# Refining a minibinder against Megasphaera flavin reductase

The target is a flavin reductase from Megasphaera, possibly a single domain of it. The site combines a largely hydrophobic helix, an aromatic loop and neighboring loops rich in small polar residues and arginines.

Target sequence: MKSLIIYYSQTGRTKALAEKIESRFHCDVIALTPQKKYGNYLLAVLQAGWEKITRRIPGVTASIPNTSQYDAIFIGYPVWYYDVPAFMTQFLKKCDFENKTVIPFATSGSTDIIATLQTLETACAGAVVRHPFICRRRDGDTSKAWLDAIEKDLSEFI

The binder has 64 residues and three helices.

Starting sequence: MSREKREEKIEKLIEIMFEVVLRNLSRLSDEELLKEVLRVLEERGEDGEDYIKIFRTIVEDFSY

Backbone model:
Amino acid sequence: MKSLIIYYSQTGRTKALAEKIESRFHCDVIALTPQKKYGNYLLAVLQAGWEKITRRIPGVTASIPNTSQYDAIFIGYPVWYYDVPAFMTQFLKKCDFENKTVIPFATSGSTDIIATLQTLETACAGAVVRHPFICRRRDGDTSKAWLDAIEKDLSEFI
Amino acid sequence: MSREKREEKIEKLIEIMFEVVLRNLSRLSDEELLKEVLRVLEERGEDGEDYIKIFRTIVEDFSY
Repeated sequence: MKSLIIYYSQTGRTKALAEKIESRFHCDVIALTPQKKYGNYLLAVLQAGWEKITRRIPGVTASIPNTSQYDAIFIGYPVWYYDVPAFMTQFLKKCDFENKTVIPFATSGSTDIIATLQTLETACAGAVVRHPFICRRRDGDTSKAWLDAIEKDLSEFI
Repeated sequence: MSREKREEKIEKLIEIMFEVVLRNLSRLSDEELLKEVLRVLEERGEDGEDYIKIFRTIVEDFSY
């Protein structure tokens, strides 16, 4: 069983979750780097807002992965504007997720991952989305139970 | 609030934030920016109540 993590992290919190996933499942990892750097949180609000209004979305430096070799693909992001960051959505649409298990994980101050799932499902056309996970500012660390549930589920895929 | 209604408000919020930034060449905190956004909404005869929560949620999400 082979897994891939595709993630973006602005503040390091999404990266910390990606590291826990990688440690548990020994995944291949793609950390997305948008071609334009976002500044501090308020500058990022304004810059991402401008991109949203103008629809001028930056590309990323990562190559499109060959998804055929993976059984499960973890997709991780901070919640921006109640959604997946636009540059990440753009990248995901270029990948082939048909019949792949996609496991989304997100970080936010307060917004639940449910707000982002329509965009994620559309971007990952044909994927089976399972086990969405949110880590919010005031939540305790519940990732162990989440990873345990995934491990049981993936062991049944053999 | 429906996803479509929230997206409409987000687009308007972004437009007003840039208007506020362009009017004010000095530094603003996020709460000062919100205060000015609400003043612009009031000038337009619009209710600002939904924008307070939307703005603060967006800022909180980006800051975490």

All structures and binding effects here come from calculation, with none measured experimentally. Each round makes several substitutions in the running best, so no single substitution can be assigned the outcome.

## Helix 3 and the C-terminus

Round 1 makes Val59Ala and Phe62Leu in helix 3, and the result is a large predicted loss. Binder Phe62 lies against target Ala44, Val45, Ala48, Trp80 and Tyr81, whereas leucine misses Ala48. Ala59 still touches target Tyr41, but helix 1 loses packing on target Leu46. The smaller side chains probably fill this hydrophobic surface less well.

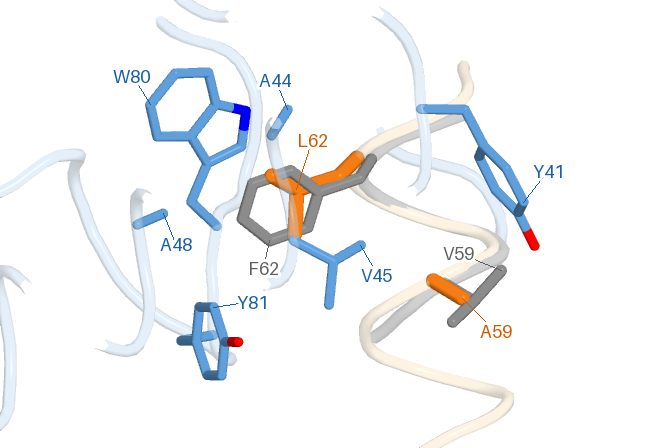
Phe62Leu and Val59Ala near target Tyr41, Ala48 and Trp80, with old side chains gray, new ones orange and target residues blue. Here and below, any dashes link polar atoms that lie close in one sampled model; the description keeps to bonds found in a majority of the models.

Round 2, Val59Phe with Glu60Asp, ranks lower than the start. Phe59 adds contact with target Leu42 and Val45. Asp60 keeps the salt bridge to target Arg137 and adds one to Arg138, but drops the hydrogen bond to Ser110. Helix 1 loses some packing on target Leu46 and Lys52, perhaps because the bulky ring changes how the binder sits.

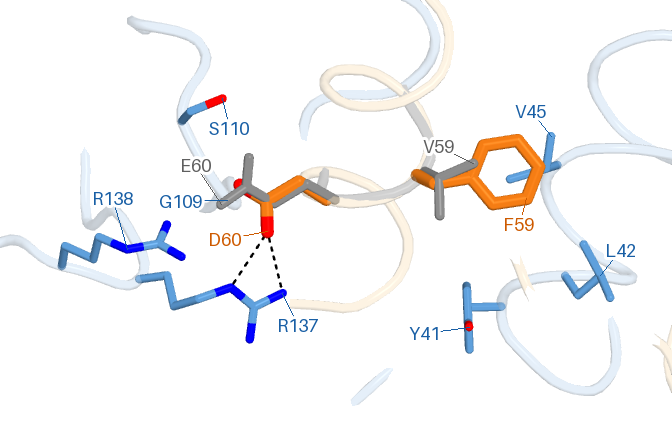
Glu60Asp and Val59Phe with target Leu42, Val45, Ser110, Arg137 and Arg138.

Round 3 combines Phe18Leu in helix 1, Ser29Phe in a loop and Glu60Lys, and is expected to reduce affinity greatly. The variant cannot be placed reliably on the target, so its contacts are unknown. Lysine could be repelled by target Arg137, the former partner of Glu60, and removing the Phe18 ring from target Leu46 and Trp50 may also matter.

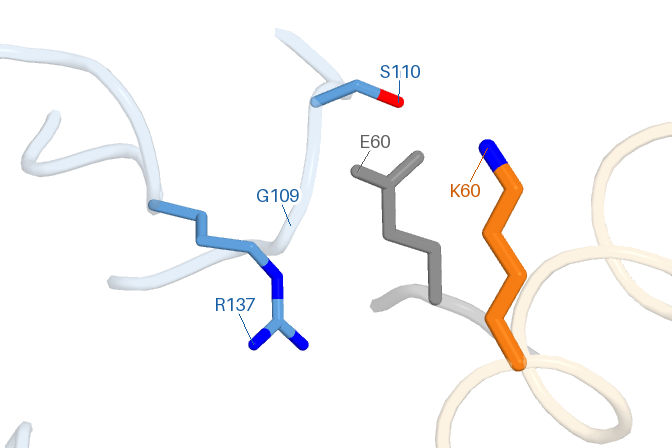
Glu60Lys, laid onto the earlier design's pose, beside target Gly109, Ser110 and Arg137.

Round 4 brings Glu32Lys, Glu60Asp and Tyr64Phe, for a large predicted gain. Lys32, in helix 2, has no stable target contact, and Asp60 holds target Arg137 while giving up Ser110. Like the tyrosine, terminal Phe64 rests against target Arg13, Thr107 to Gly109, Arg136 and Arg137, with its backbone hydrogen bonded to Thr11 and Arg13. The contacts do not explain the gain, though shedding a hydroxyl that has no target partner could help. All three substitutions are carried forward.

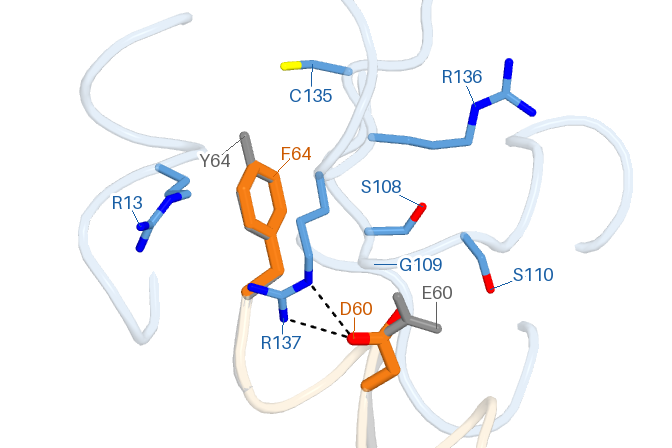
Tyr64Phe and Glu60Asp among target Arg13, Gly109, Ser110, Arg136 and Arg137.

## Helix 2 and the acidic pair on helix 3

In round 5, Asp30Pro and Asp61Glu make predicted affinity much lower. Binder Asp61 hydrogen bonds to the backbone of target Gly109, Ser110 and Thr111, a common way for a loop to cradle a carboxylate. Glutamate keeps a bond to Thr111 but switches to the backbone of target Tyr81 and Tyr82, suggesting that it is too long for the cradle. Pro30, in helix 2, adds contact with target Tyr41.

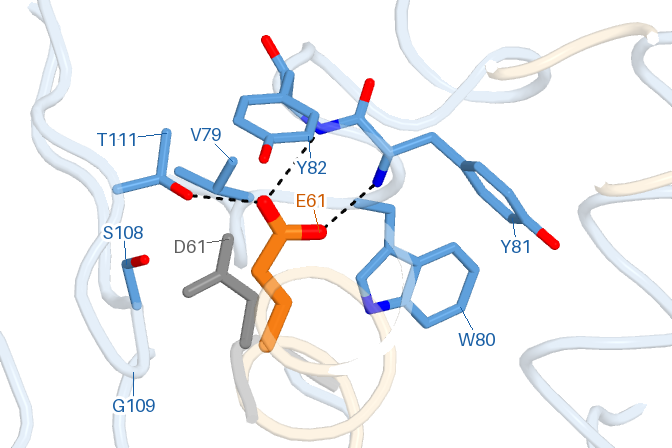
Asp61Glu with target Tyr81, Tyr82, Gly109 and Thr111.

Round 6 pairs Glu15Arg with Asp30Glu and is expected to enhance affinity. On helix 1, Arg15 reaches target Ile53, where the glutamate had no lasting contact. Position 30 trades packing on target Leu42 for a hydrogen bond to Tyr41. Extra reach may help at either position, and both substitutions join the running best.

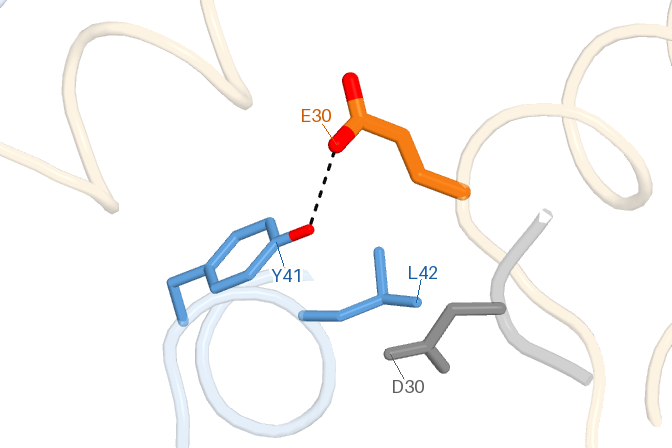
Asp30Glu near target Tyr41 and Leu42, with the old binder laid onto the new pose.

With Val21Ile and Asp60Tyr, round 7 ranks far lower. Ile21 touches target Leu46 just as valine does. Tyr60 lies against target Gly109, Ser110 and Arg137 and retains the backbone hydrogen bond, but cannot form the salt bridge. The added packing seems a poor exchange for that charge pair.

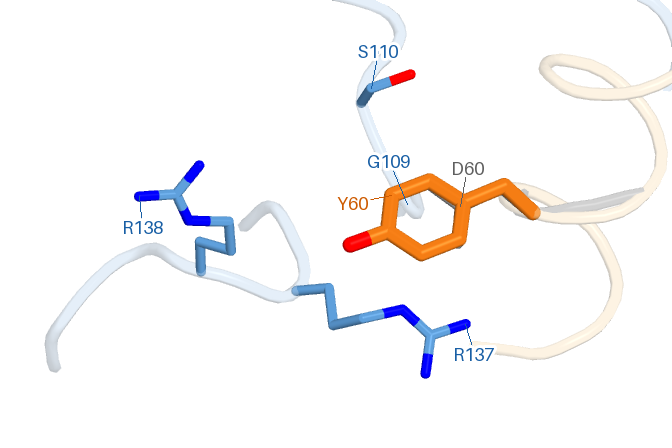
Asp60Tyr beside target Gly109, Ser110, Arg137 and Arg138.

Round 8 tries Ile10Asp and Asp60Leu, giving a large predicted loss. Leu60 keeps only target Gly109, losing both links to Arg137. On helix 1, Ile10 nestles against target Lys52, Tyr81 and Tyr82, which aspartate merely grazes, and binder Glu7 loses its salt bridge to Lys52. Both look like chemical mismatches: a hydrocarbon by an arginine, and a charge on an aromatic patch.

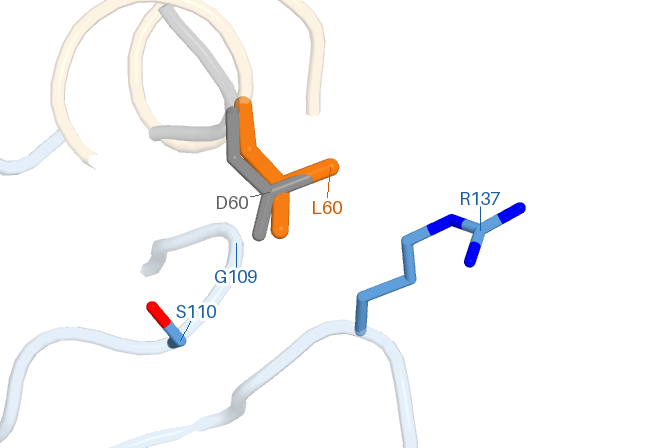
Asp60Leu beside target Gly109, Ser110 and Arg137.

## Helix 1 and the C-terminal contacts

Round 9 introduces Phe18Ile, Leu33Met and Phe62Trp, and predicted affinity is much lower. Ile18 keeps target Trp50 but loses Leu46, which binder Met33 now contacts. Trp62 stays in its pocket yet no longer touches target Tyr81. Together with round 1, this suggests that shape matters there as well as hydrophobicity.

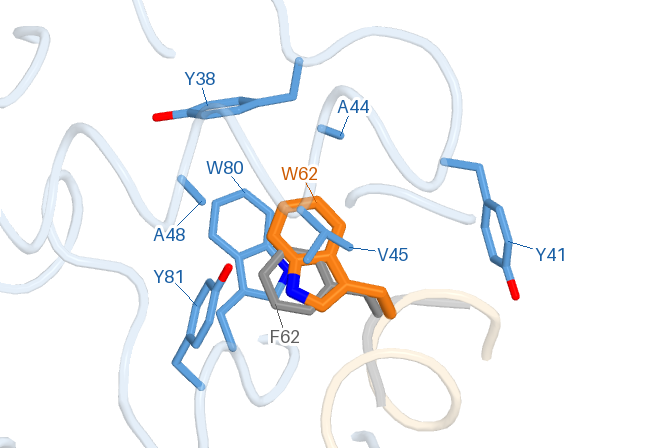
Phe62Trp among target Ala44, Val45, Ala48, Trp80 and Tyr81.

Arg3Asn, Arg15Trp and Asp61Gln, in round 10, are expected to reduce affinity sharply. Asn3 forfeits the arginine's salt bridge to target Asp83 and its hydrogen bonds to Gln118 and Thr119, while Trp15 still meets target Ile53. Gln61 moves to the backbone of target Tyr81 and Tyr82, as glutamate does, again pointing to a length limit.

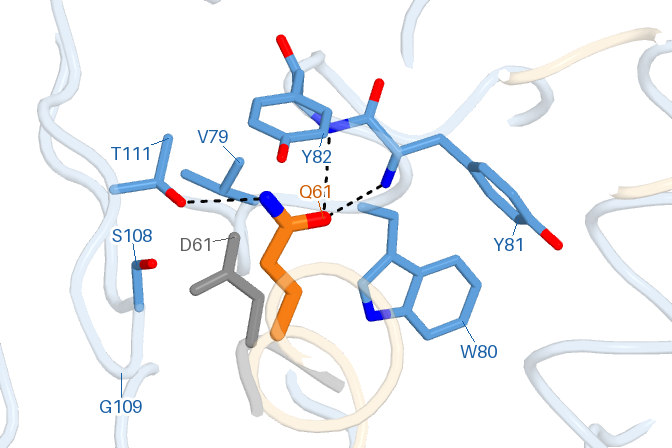
Asp61Gln with target Val79, Tyr81, Tyr82, Gly109 and Thr111.

Round 11 makes Phe18Thr and Phe64Gln and ranks lower. Thr18, like isoleucine, touches target Trp50 but not Leu46. Gln64 loses packing on target Thr107 and Arg136 and the backbone hydrogen bond to Arg13, while binder Asp60 loses its backbone bond to target Arg137. Removing either ring could account for the decline.

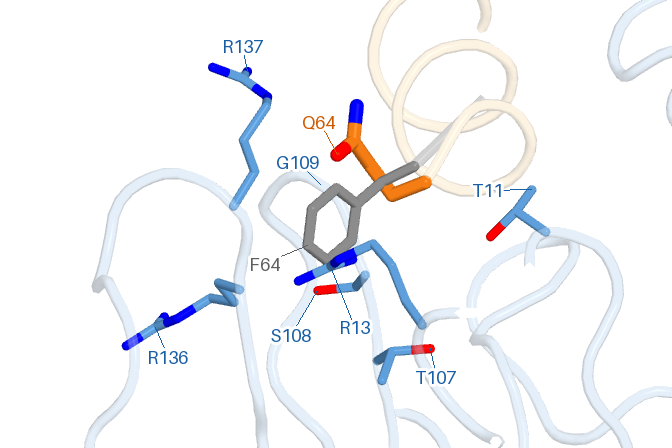
Phe64Gln among target Thr11, Arg13, Thr107, Arg136 and Arg137.

## Outlying positions and the ends of the interface

Round 12 places Glu8Arg in helix 1 and Leu25Gly in the following loop, producing a predicted gain. Neither position contacts the target consistently, before or after, so the interface offers no explanation. An effect on the binder's own charge balance or loop geometry is possible. Both substitutions are kept.

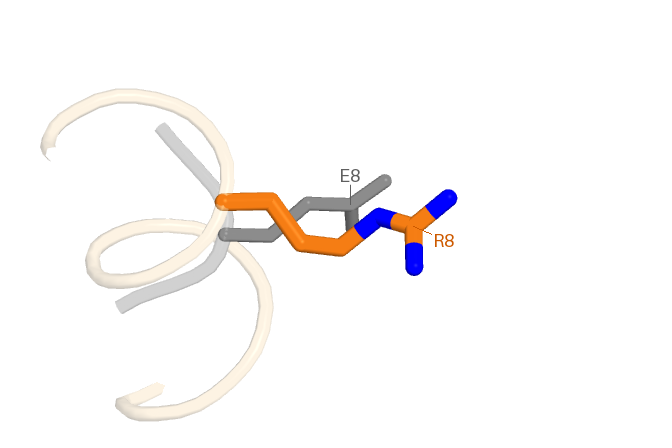
Glu8Arg, with no target residue close enough to be drawn.

For round 13, Ile14Phe with Ser63Trp, predicted affinity is lower. Phe14 keeps target Gly49 and Ile53 but exchanges Lys52 and Tyr81 for Leu46 and Trp50. Its binder neighbors Ile10, Arg15 and Phe18 all lose packing, as though the ring displaces helix 1. Trp63 stays on target Tyr41 without the serine's hydrogen bond to Arg137.

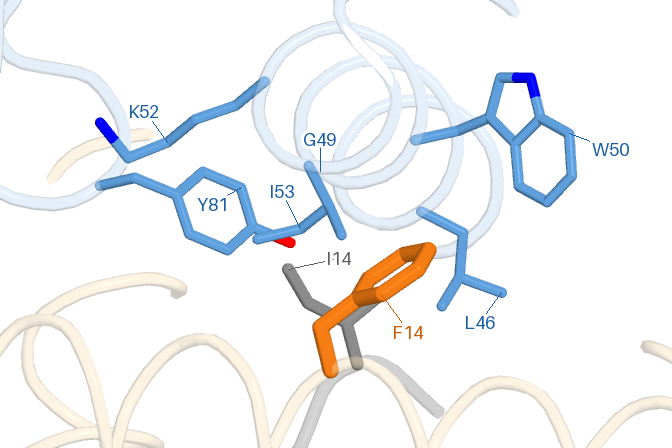
Ile14Phe against target Leu46, Gly49, Trp50, Lys52, Ile53 and Tyr81.

Round 14 tests Lys53Asn and Ser63Asn, leaving predicted affinity about the same. Binder position 53 only brushes target Tyr82 in either form. Asn63 keeps target Tyr41 and loses the hydrogen bond to Arg137, which therefore seems dispensable. Neither substitution is adopted.

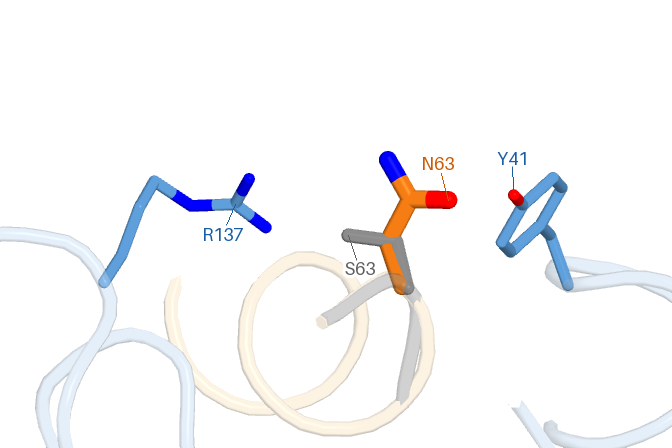
Ser63Asn with target Tyr41 and Arg137.

A combination of Arg6Asp, Phe62Ser and Phe64Trp gives round 15 a predicted loss. Asp6 leaves target Tyr82, and binder Arg3 lets go of target Gln118 and Thr119. Ser62 swaps the ring's hydrophobic packing for a hydrogen bond to the backbone of target Tyr41. Trp64 preserves the terminal contacts and adds target Cys135, apparently too little to compensate.

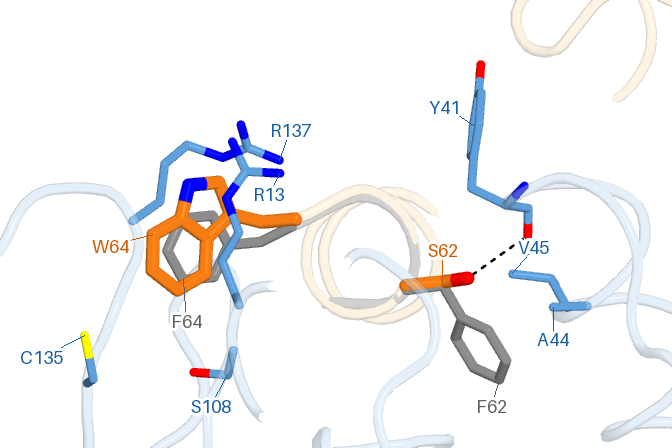
Phe64Trp and Phe62Ser with target Arg13, Tyr41, Val45, Cys135 and Arg137.

Round 16, Ser63Glu with Phe64Gln, ranks about level with the running best, which stays in place. Glu63 retains target Tyr41 but not the bond to Arg137. Gln64 gives up the backbone bonds to target Thr11 and Arg13 and the packing on Arg136 and Arg137, instead hydrogen bonding to Thr107 and the Ser108 backbone. Glutamine thus seems tolerable here, making Phe18Thr the likelier cause of the predicted loss in round 11.

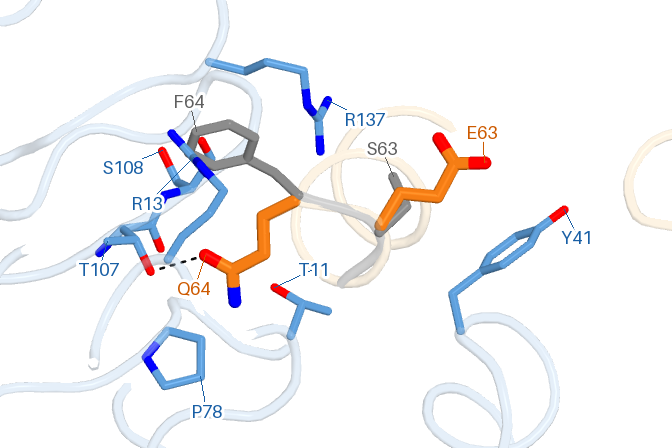
Phe64Gln and Ser63Glu with target Arg13, Tyr41, Thr107, Ser108 and Arg137.

## The whole interface

The overall best is the round 12 design, which ranks far higher than the start and has a confidently predicted interface. It carries Glu8Arg, Glu15Arg, Leu25Gly, Asp30Glu, Glu32Lys, Glu60Asp and Tyr64Phe.

Final sequence: MSREKRERKIEKLIRIMFEVVLRNGSRLSEEKLLKEVLRVLEERGEDGEDYIKIFRTIVDDFSF

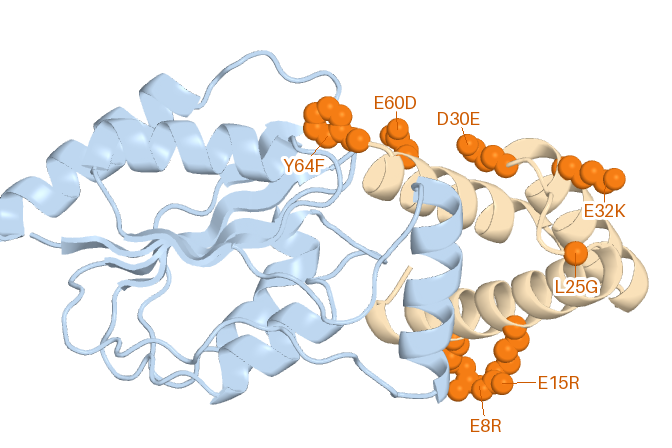
The final complex, with the target pale blue, the binder pale orange and side chains that differ from the start as orange spheres.

With the caution that the substitutions come in groups, the predictions favor a precise motif at the end of binder helix 3: an acid at 60 for target Arg137, a short aspartate at 61 for the target's Gly109 to Thr111 loop, and phenylalanine at 62 for the pocket by target Ala48, Trp80 and Tyr81. Positions 63 and 64 appear more forgiving, with serine and phenylalanine in the best design.

Along helix 1, they favor binder Ile10, Ile14 and Phe18 on the hydrophobic surface, flanked by Arg3 at target Asp83 and Arg6 at target Tyr82. Long polar side chains at binder 15 and 30 may add useful contacts with target Ile53 and Tyr41. They disfavor removing or reversing the charge at 60, lengthening 61, resizing 62, putting an acid at 10, enlarging 14 and shrinking 18.